Researcher: The target is the probable Fe(2+)-trafficking protein from Anaeromyxobacter sp.: MARMVMCKKLGKELPGLTFKPFPNELGQRIYDSVSQDAWKLWLEHFKMIMNEYRLSPADPRSQEILYQQAEQFFFSEGAQLPPDYRPPRSKG

The starting nanobody, numbered sequentially along its chain, is: QLQLVESGGGLVQAGGSMRLSCAASRNLDNYFMGWHRQAPGKQRELVAKIVDGITNYADSVKGRFTISRDNTKNTVYLQMNSLKVEDTAVYYCAALNMNTLQAYWGQGTQVTVSS

Here is the predicted structure of the unmutated complex.
């Protein structure tokens, strides 16, 4: 049975992550309050950030920026999305 | 632990071509992949990356280098065409776990372009 969380991003109870995503306090907060569905939305957003800003995958500065972006995506004021949100077009 | 092993480097004449491979010790589905290089006396720089099938390149290699990945072989490639002496460097494969943001690096493979 999947562990359920009150998903902060989608505003309803949904299955949570099966892993802790970051090795820090932000990761614990996401583990406690972000659903698998919201995580998928973050990954699409993260892919856009990586491509738009030409971030280096292994650069520590890029990682720090990505933590900040994840925190903003899930927890900033007005971050909650409508249930039918679709990410921007990713097809080439 | 993800392990990355680069191969395919060596000596090549200017104007020539070379293909680098990066073999991963496990499935790459949750990883963003890239190639970096470090020329003598220079800082390591991003050369190419592939994210969700979308590729990006450093300006100095655009049009000459192509990154690709074969998920069935857990391998990432860098095809290098029209090589220049300035491309001489140690080339590193890099992976970023999209869930943890943990970075992994290969040991590097030397590419030497002679004039």

Modeller: All structures and binding outcomes here are computed predictions, not measurements.

Researcher: What does changing the binder's alanine 94 to methionine do in CDR3?

Modeller: Ala94 only grazes target Ala58. Predicted affinity is about the same, so alanine stays. Methionine reaches target Pro57, but binder Phe32 loses contact with target Phe46 and Lys47, which may cancel any benefit.

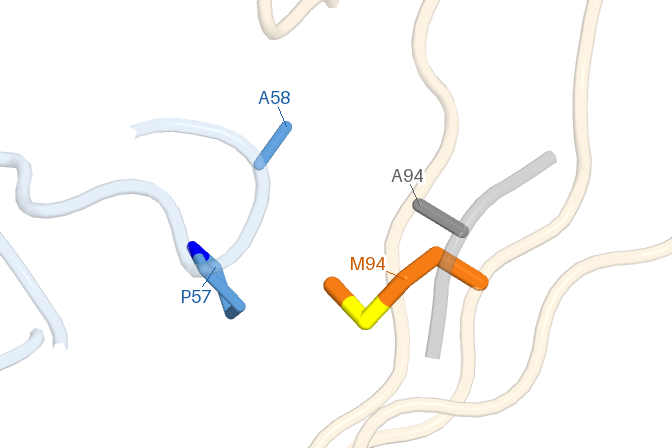
Alanine 94 to methionine beside target Pro57 and Ala58, with the old side chain gray, the new one orange and target residues blue. Only one of the repeated predictions is pictured each time, with dashes for its possible hydrogen bonds; the text follows the consensus of the predictions, so the two can differ.

Researcher: And leucine 101 to isoleucine, also in CDR3?

Modeller: Leu101 nestles among target Phe22, Phe46, Leu66 and Tyr67, its backbone hydrogen-bonded to Gln63. Predicted affinity increases, and this mutant becomes the parent sequence. Isoleucine keeps those contacts and also packs against Gln63, while binder Thr100 gains a backbone hydrogen bond to target Tyr67. Branching nearer the backbone may suit this hydrophobic pocket.

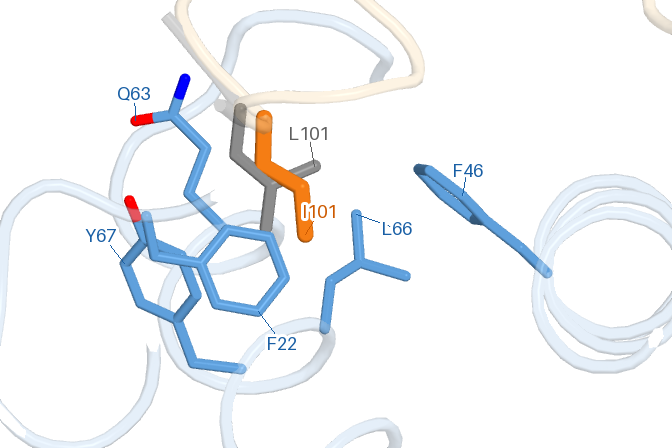
Leucine 101 to isoleucine among target Phe22, Phe46, Gln63, Leu66 and Tyr67.

Researcher: What about alanine 94 to tryptophan, where alanine just brushes target Ala58?

Modeller: The mutant ranks better and is carried forward. Trp94 rests on target Pro57, and binder Trp105 joins it as Leu96 loses that contact. Methionine also reaches Pro57 without benefit, so a broad aromatic face against the proline ring is probably what helps.

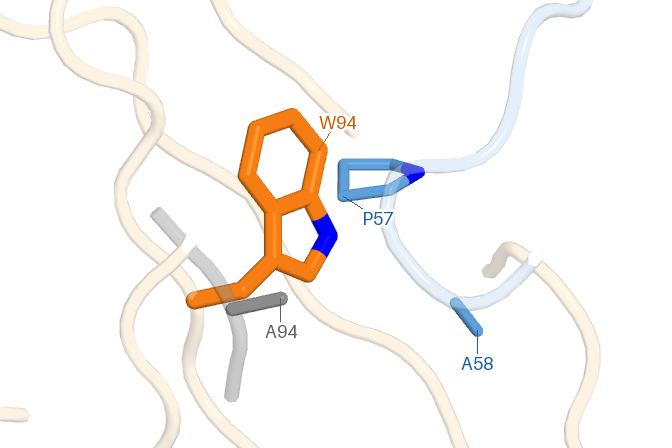
Alanine 94 to tryptophan beside target Pro57 and Ala58.

Researcher: In CDR2, how does isoleucine 54 to arginine fare?

Modeller: Ile54 lies against target Asn51. The mutant scores level with the parent sequence and is set aside. Arginine still touches Asn51 but finds no salt bridge, so its charge seems to add nothing.

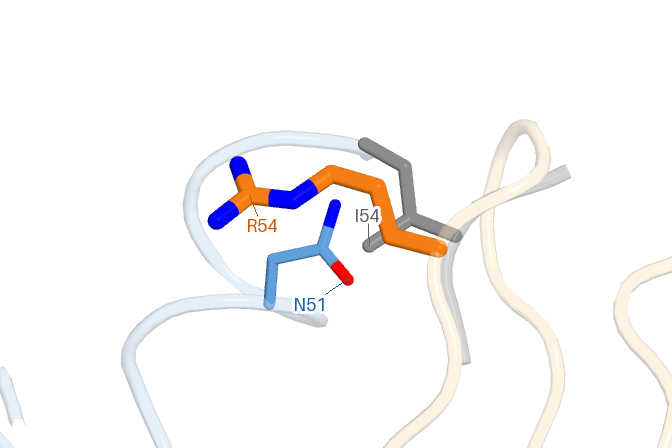
Isoleucine 54 to arginine beside target Asn51.

Researcher: And tyrosine 57 to threonine in that loop?

Modeller: Tyr57 scarcely reaches target Arg54. Predicted affinity holds steady, and tyrosine stays. Threonine's contact is just as marginal, suggesting the ring contributes little.

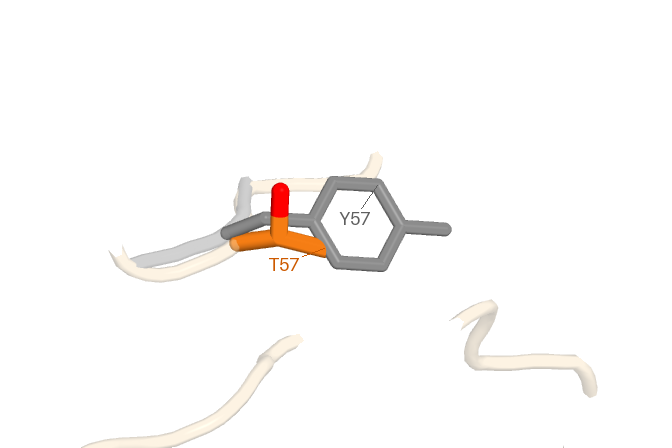
Tyrosine 57 to threonine, with no target residue close enough to draw.

Researcher: Back in CDR3, what about asparagine 99 to tyrosine?

Modeller: Asn99 touches target Phe19 and hydrogen-bonds to Trp39. Predicted affinity falls, so the edit is dropped. Tyrosine spreads across target Phe19, Trp39 and Leu43, but the added packing apparently cannot replace the lost hydrogen bond.

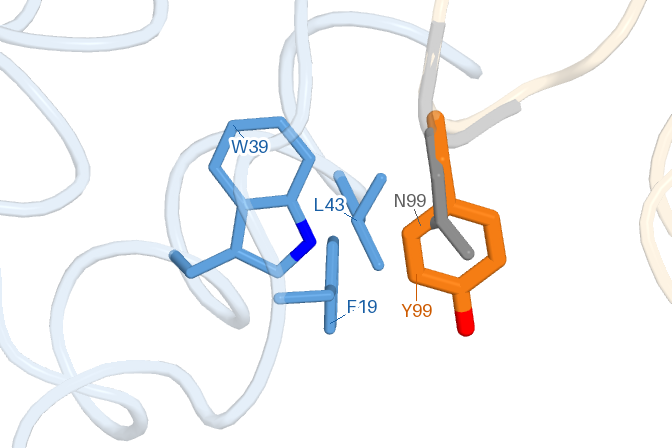
Asparagine 99 to tyrosine near target Phe19, Trp39 and Leu43.

Researcher: And asparagine 99 to glutamate, starting from those same contacts?

Modeller: This mutant scores below the parent sequence, so Asn99 remains. Glutamate still touches target Phe19 but loses the bond to Trp39. Both replacements point to the short, neutral amide being well placed for that bond.

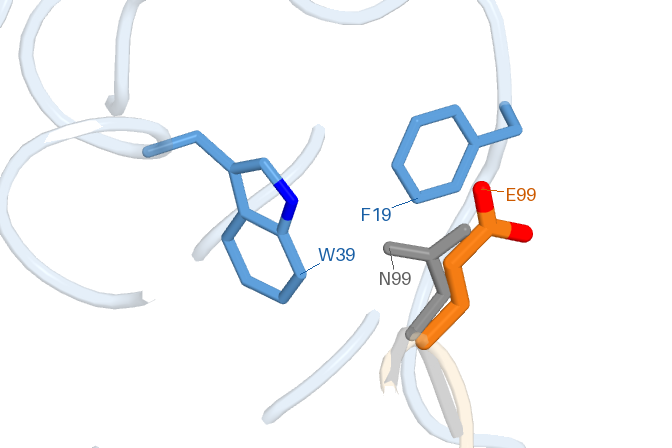
Asparagine 99 to glutamate near target Phe19 and Trp39.

Researcher: Next door, what does methionine 98 to tyrosine do?

Modeller: Met98 lightly brushes target Trp39, Leu43 and Phe46. The edit is predicted to impair binding severely and is discarded. Tyrosine presses against Leu43 and Phe46, while binder Phe32 and Val51 both lose target Met50. The rigid ring may push the binder out of position where flexible methionine fits.

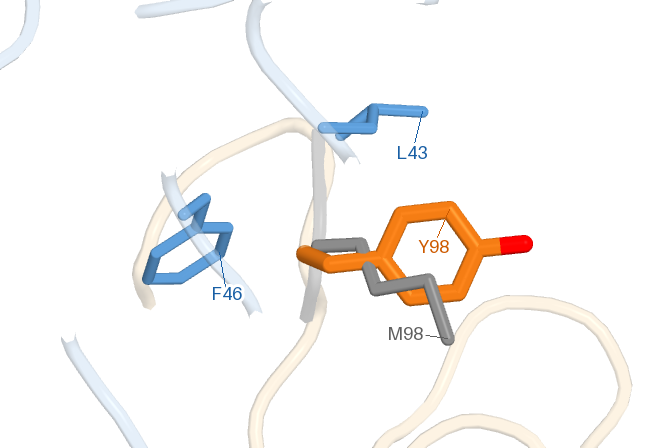
Methionine 98 to tyrosine beside target Leu43 and Phe46.

Researcher: How about valine 51 to lysine in CDR2?

Modeller: Val51 sits against a target helix at Lys47, Met50 and Asn51. Predicted affinity decreases sharply, so valine stays. Lysine only skims Lys47, and binder Asp52 stops packing against that residue. A long, positive side chain probably fits poorly in this snug spot beside another lysine.

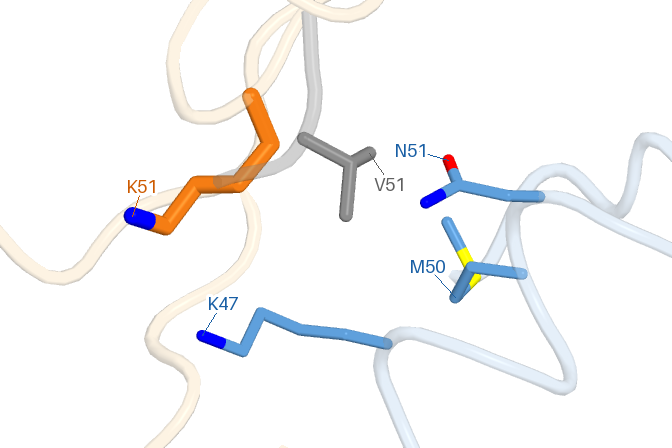
Valine 51 to lysine near target Lys47, Met50 and Asn51.

Researcher: And glutamine 102 to arginine in CDR3?

Modeller: Gln102 has only glancing contact with target Pro23, Gln63 and Tyr67. The mutant ranks about the same and is not kept. Arginine merely grazes Gln63, apparently finding no partner for its charge.

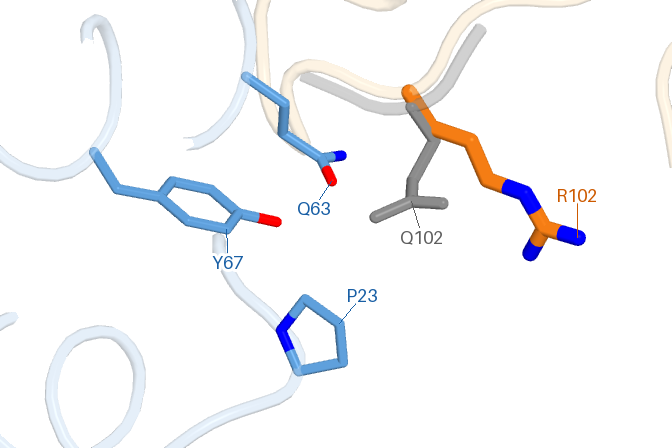
Glutamine 102 to arginine near target Pro23, Gln63 and Tyr67.

Researcher: What about isoleucine 54 to tyrosine, where CDR2 meets target Asn51?

Modeller: Predicted affinity is essentially unchanged, and isoleucine stays. Tyrosine hardly contacts Asn51, which suggests that packing from this position matters little.

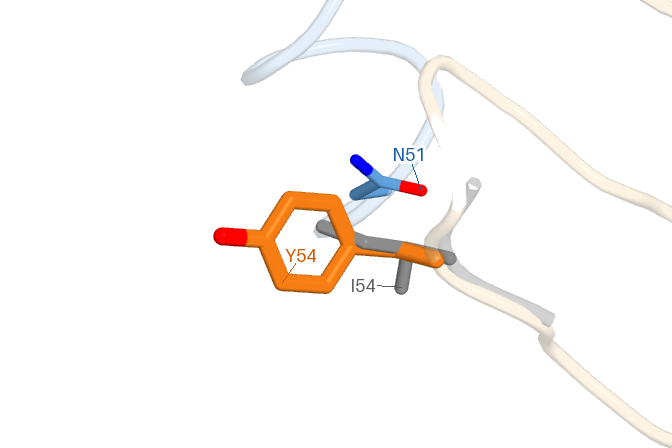
Isoleucine 54 to tyrosine beside target Asn51.

Researcher: In CDR1, how does phenylalanine 32 to valine fare?

Modeller: Phe32 covers target Phe46, Lys47 and Met50. The mutant scores about even with the parent sequence, which stands. Valine keeps only Phe46, and binder Asp52 loses its salt bridge to target Lys47. New contacts may compensate, including a backbone hydrogen bond from binder Val51 to target Asn51.

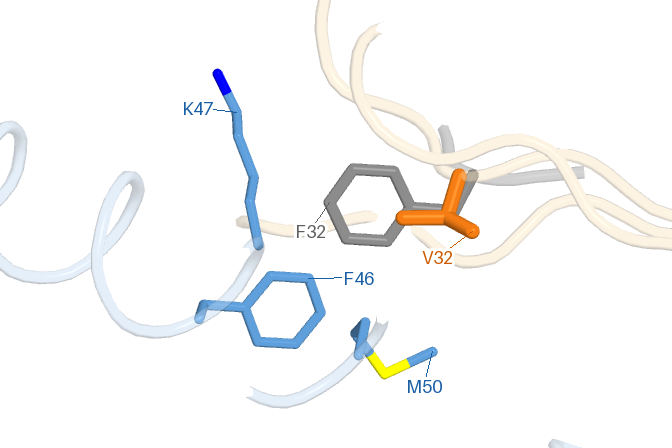
Phenylalanine 32 to valine near target Phe46, Lys47 and Met50.

Researcher: And glutamine 102 to leucine, where glutamine skims target Pro23, Gln63 and Tyr67?

Modeller: Predicted affinity rises slightly, making this the parent sequence. Leucine settles against target Pro23. A nonpolar side chain plausibly suits that ring more than glutamine or arginine does.

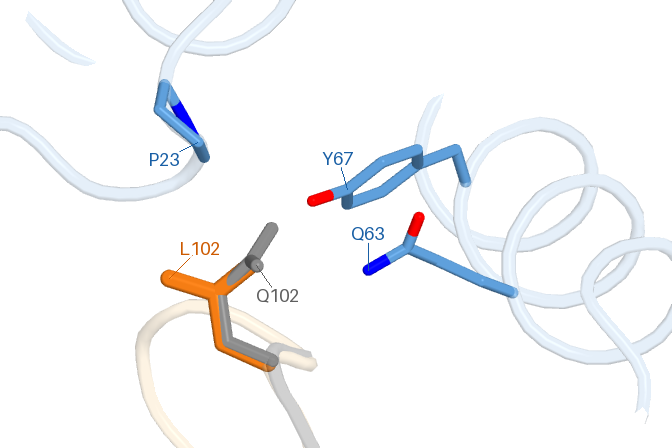
Glutamine 102 to leucine near target Pro23, Gln63 and Tyr67.

Researcher: What happens on reverting isoleucine 101 to leucine?

Modeller: Ile101 contacts target Phe22, Phe46, Gln63, Leu66 and Tyr67. The mutant ranks far worse, so isoleucine is retained. Leucine stays in the pocket but stops packing against Gln63. Binder Thr100 also loses its bond to target Tyr67, and binder Leu96 leaves target Met50. Other mutants lose that Thr100 bond harmlessly, so the overall fit of the loop is the likelier cause.

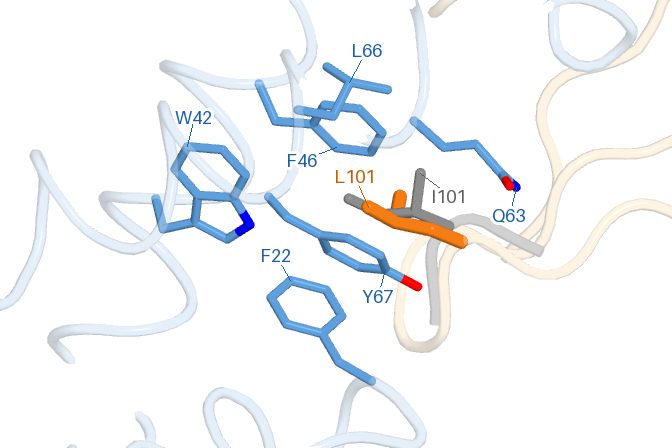
Isoleucine 101 to leucine among target Phe22, Trp42, Phe46, Gln63, Leu66 and Tyr67.

Researcher: What about tyrosine 57 to tryptophan, where CDR2 just reaches target Arg54?

Modeller: Predicted affinity hardly moves, and the parent sequence stands. Tryptophan's contact with Arg54 is equally faint. As with threonine, the position seems too peripheral for size to matter.

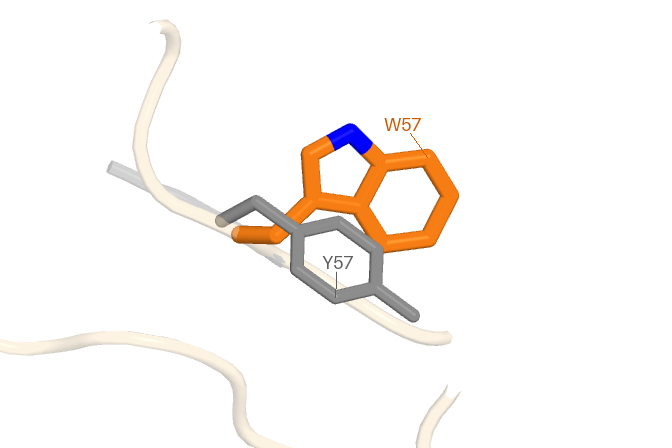
Tyrosine 57 to tryptophan, with no target residue close enough to draw.

Researcher: And reverting tryptophan 94 to alanine, where the ring lies on target Pro57?

Modeller: Predicted affinity decreases, so tryptophan stays. Alanine only grazes target Ala58, and binder Trp105 loses target Pro57 too. This supports the idea that the two tryptophans cover the proline together.

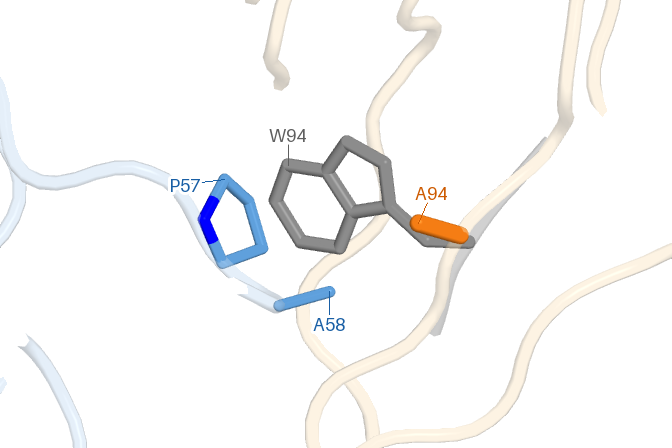
Tryptophan 94 to alanine beside target Pro57 and Ala58.

Researcher: Which design is best overall?

Modeller: It combines leucine 101 to isoleucine, alanine 94 to tryptophan and glutamine 102 to leucine. It ranks far better than the start, and its interface is predicted with confidence. Its sequence is: QLQLVESGGGLVQAGGSMRLSCAASRNLDNYFMGWHRQAPGKQRELVAKIVDGITNYADSVKGRFTISRDNTKNTVYLQMNSLKVEDTAVYYCWALNMNTILAYWGQGTQVTVSS

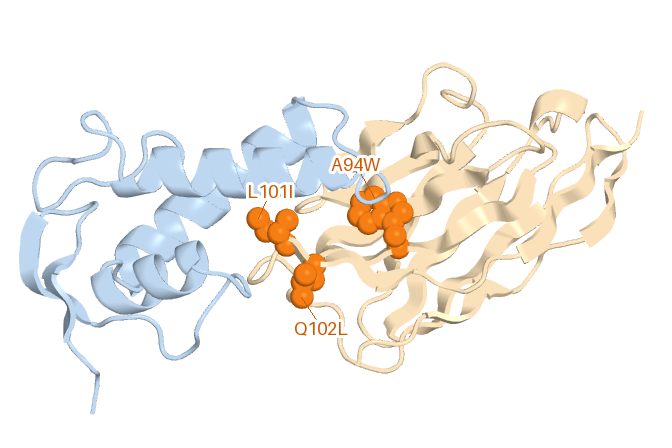
The final complex, with the target pale blue, the binder pale orange and the side chains that differ from the start as orange spheres.

Researcher: What does this target want from a binder?

Modeller: The predictions favor well-shaped nonpolar side chains in CDR3. That means isoleucine at 101 in the target's aromatic-lined pocket, tryptophan at 94 against target Pro57 and, more modestly, leucine at 102 against target Pro23. They also favor keeping binder Asn99 for its hydrogen bond to target Trp39, along with flexible Met98 and compact Val51 facing the target helix.

They disfavor lysine at binder position 51, tyrosine at 98, tyrosine or glutamate at 99, and a return to Leu101 or Ala94. Binder positions 32, 54 and 57 tolerate the replacements tried but gain nothing from them.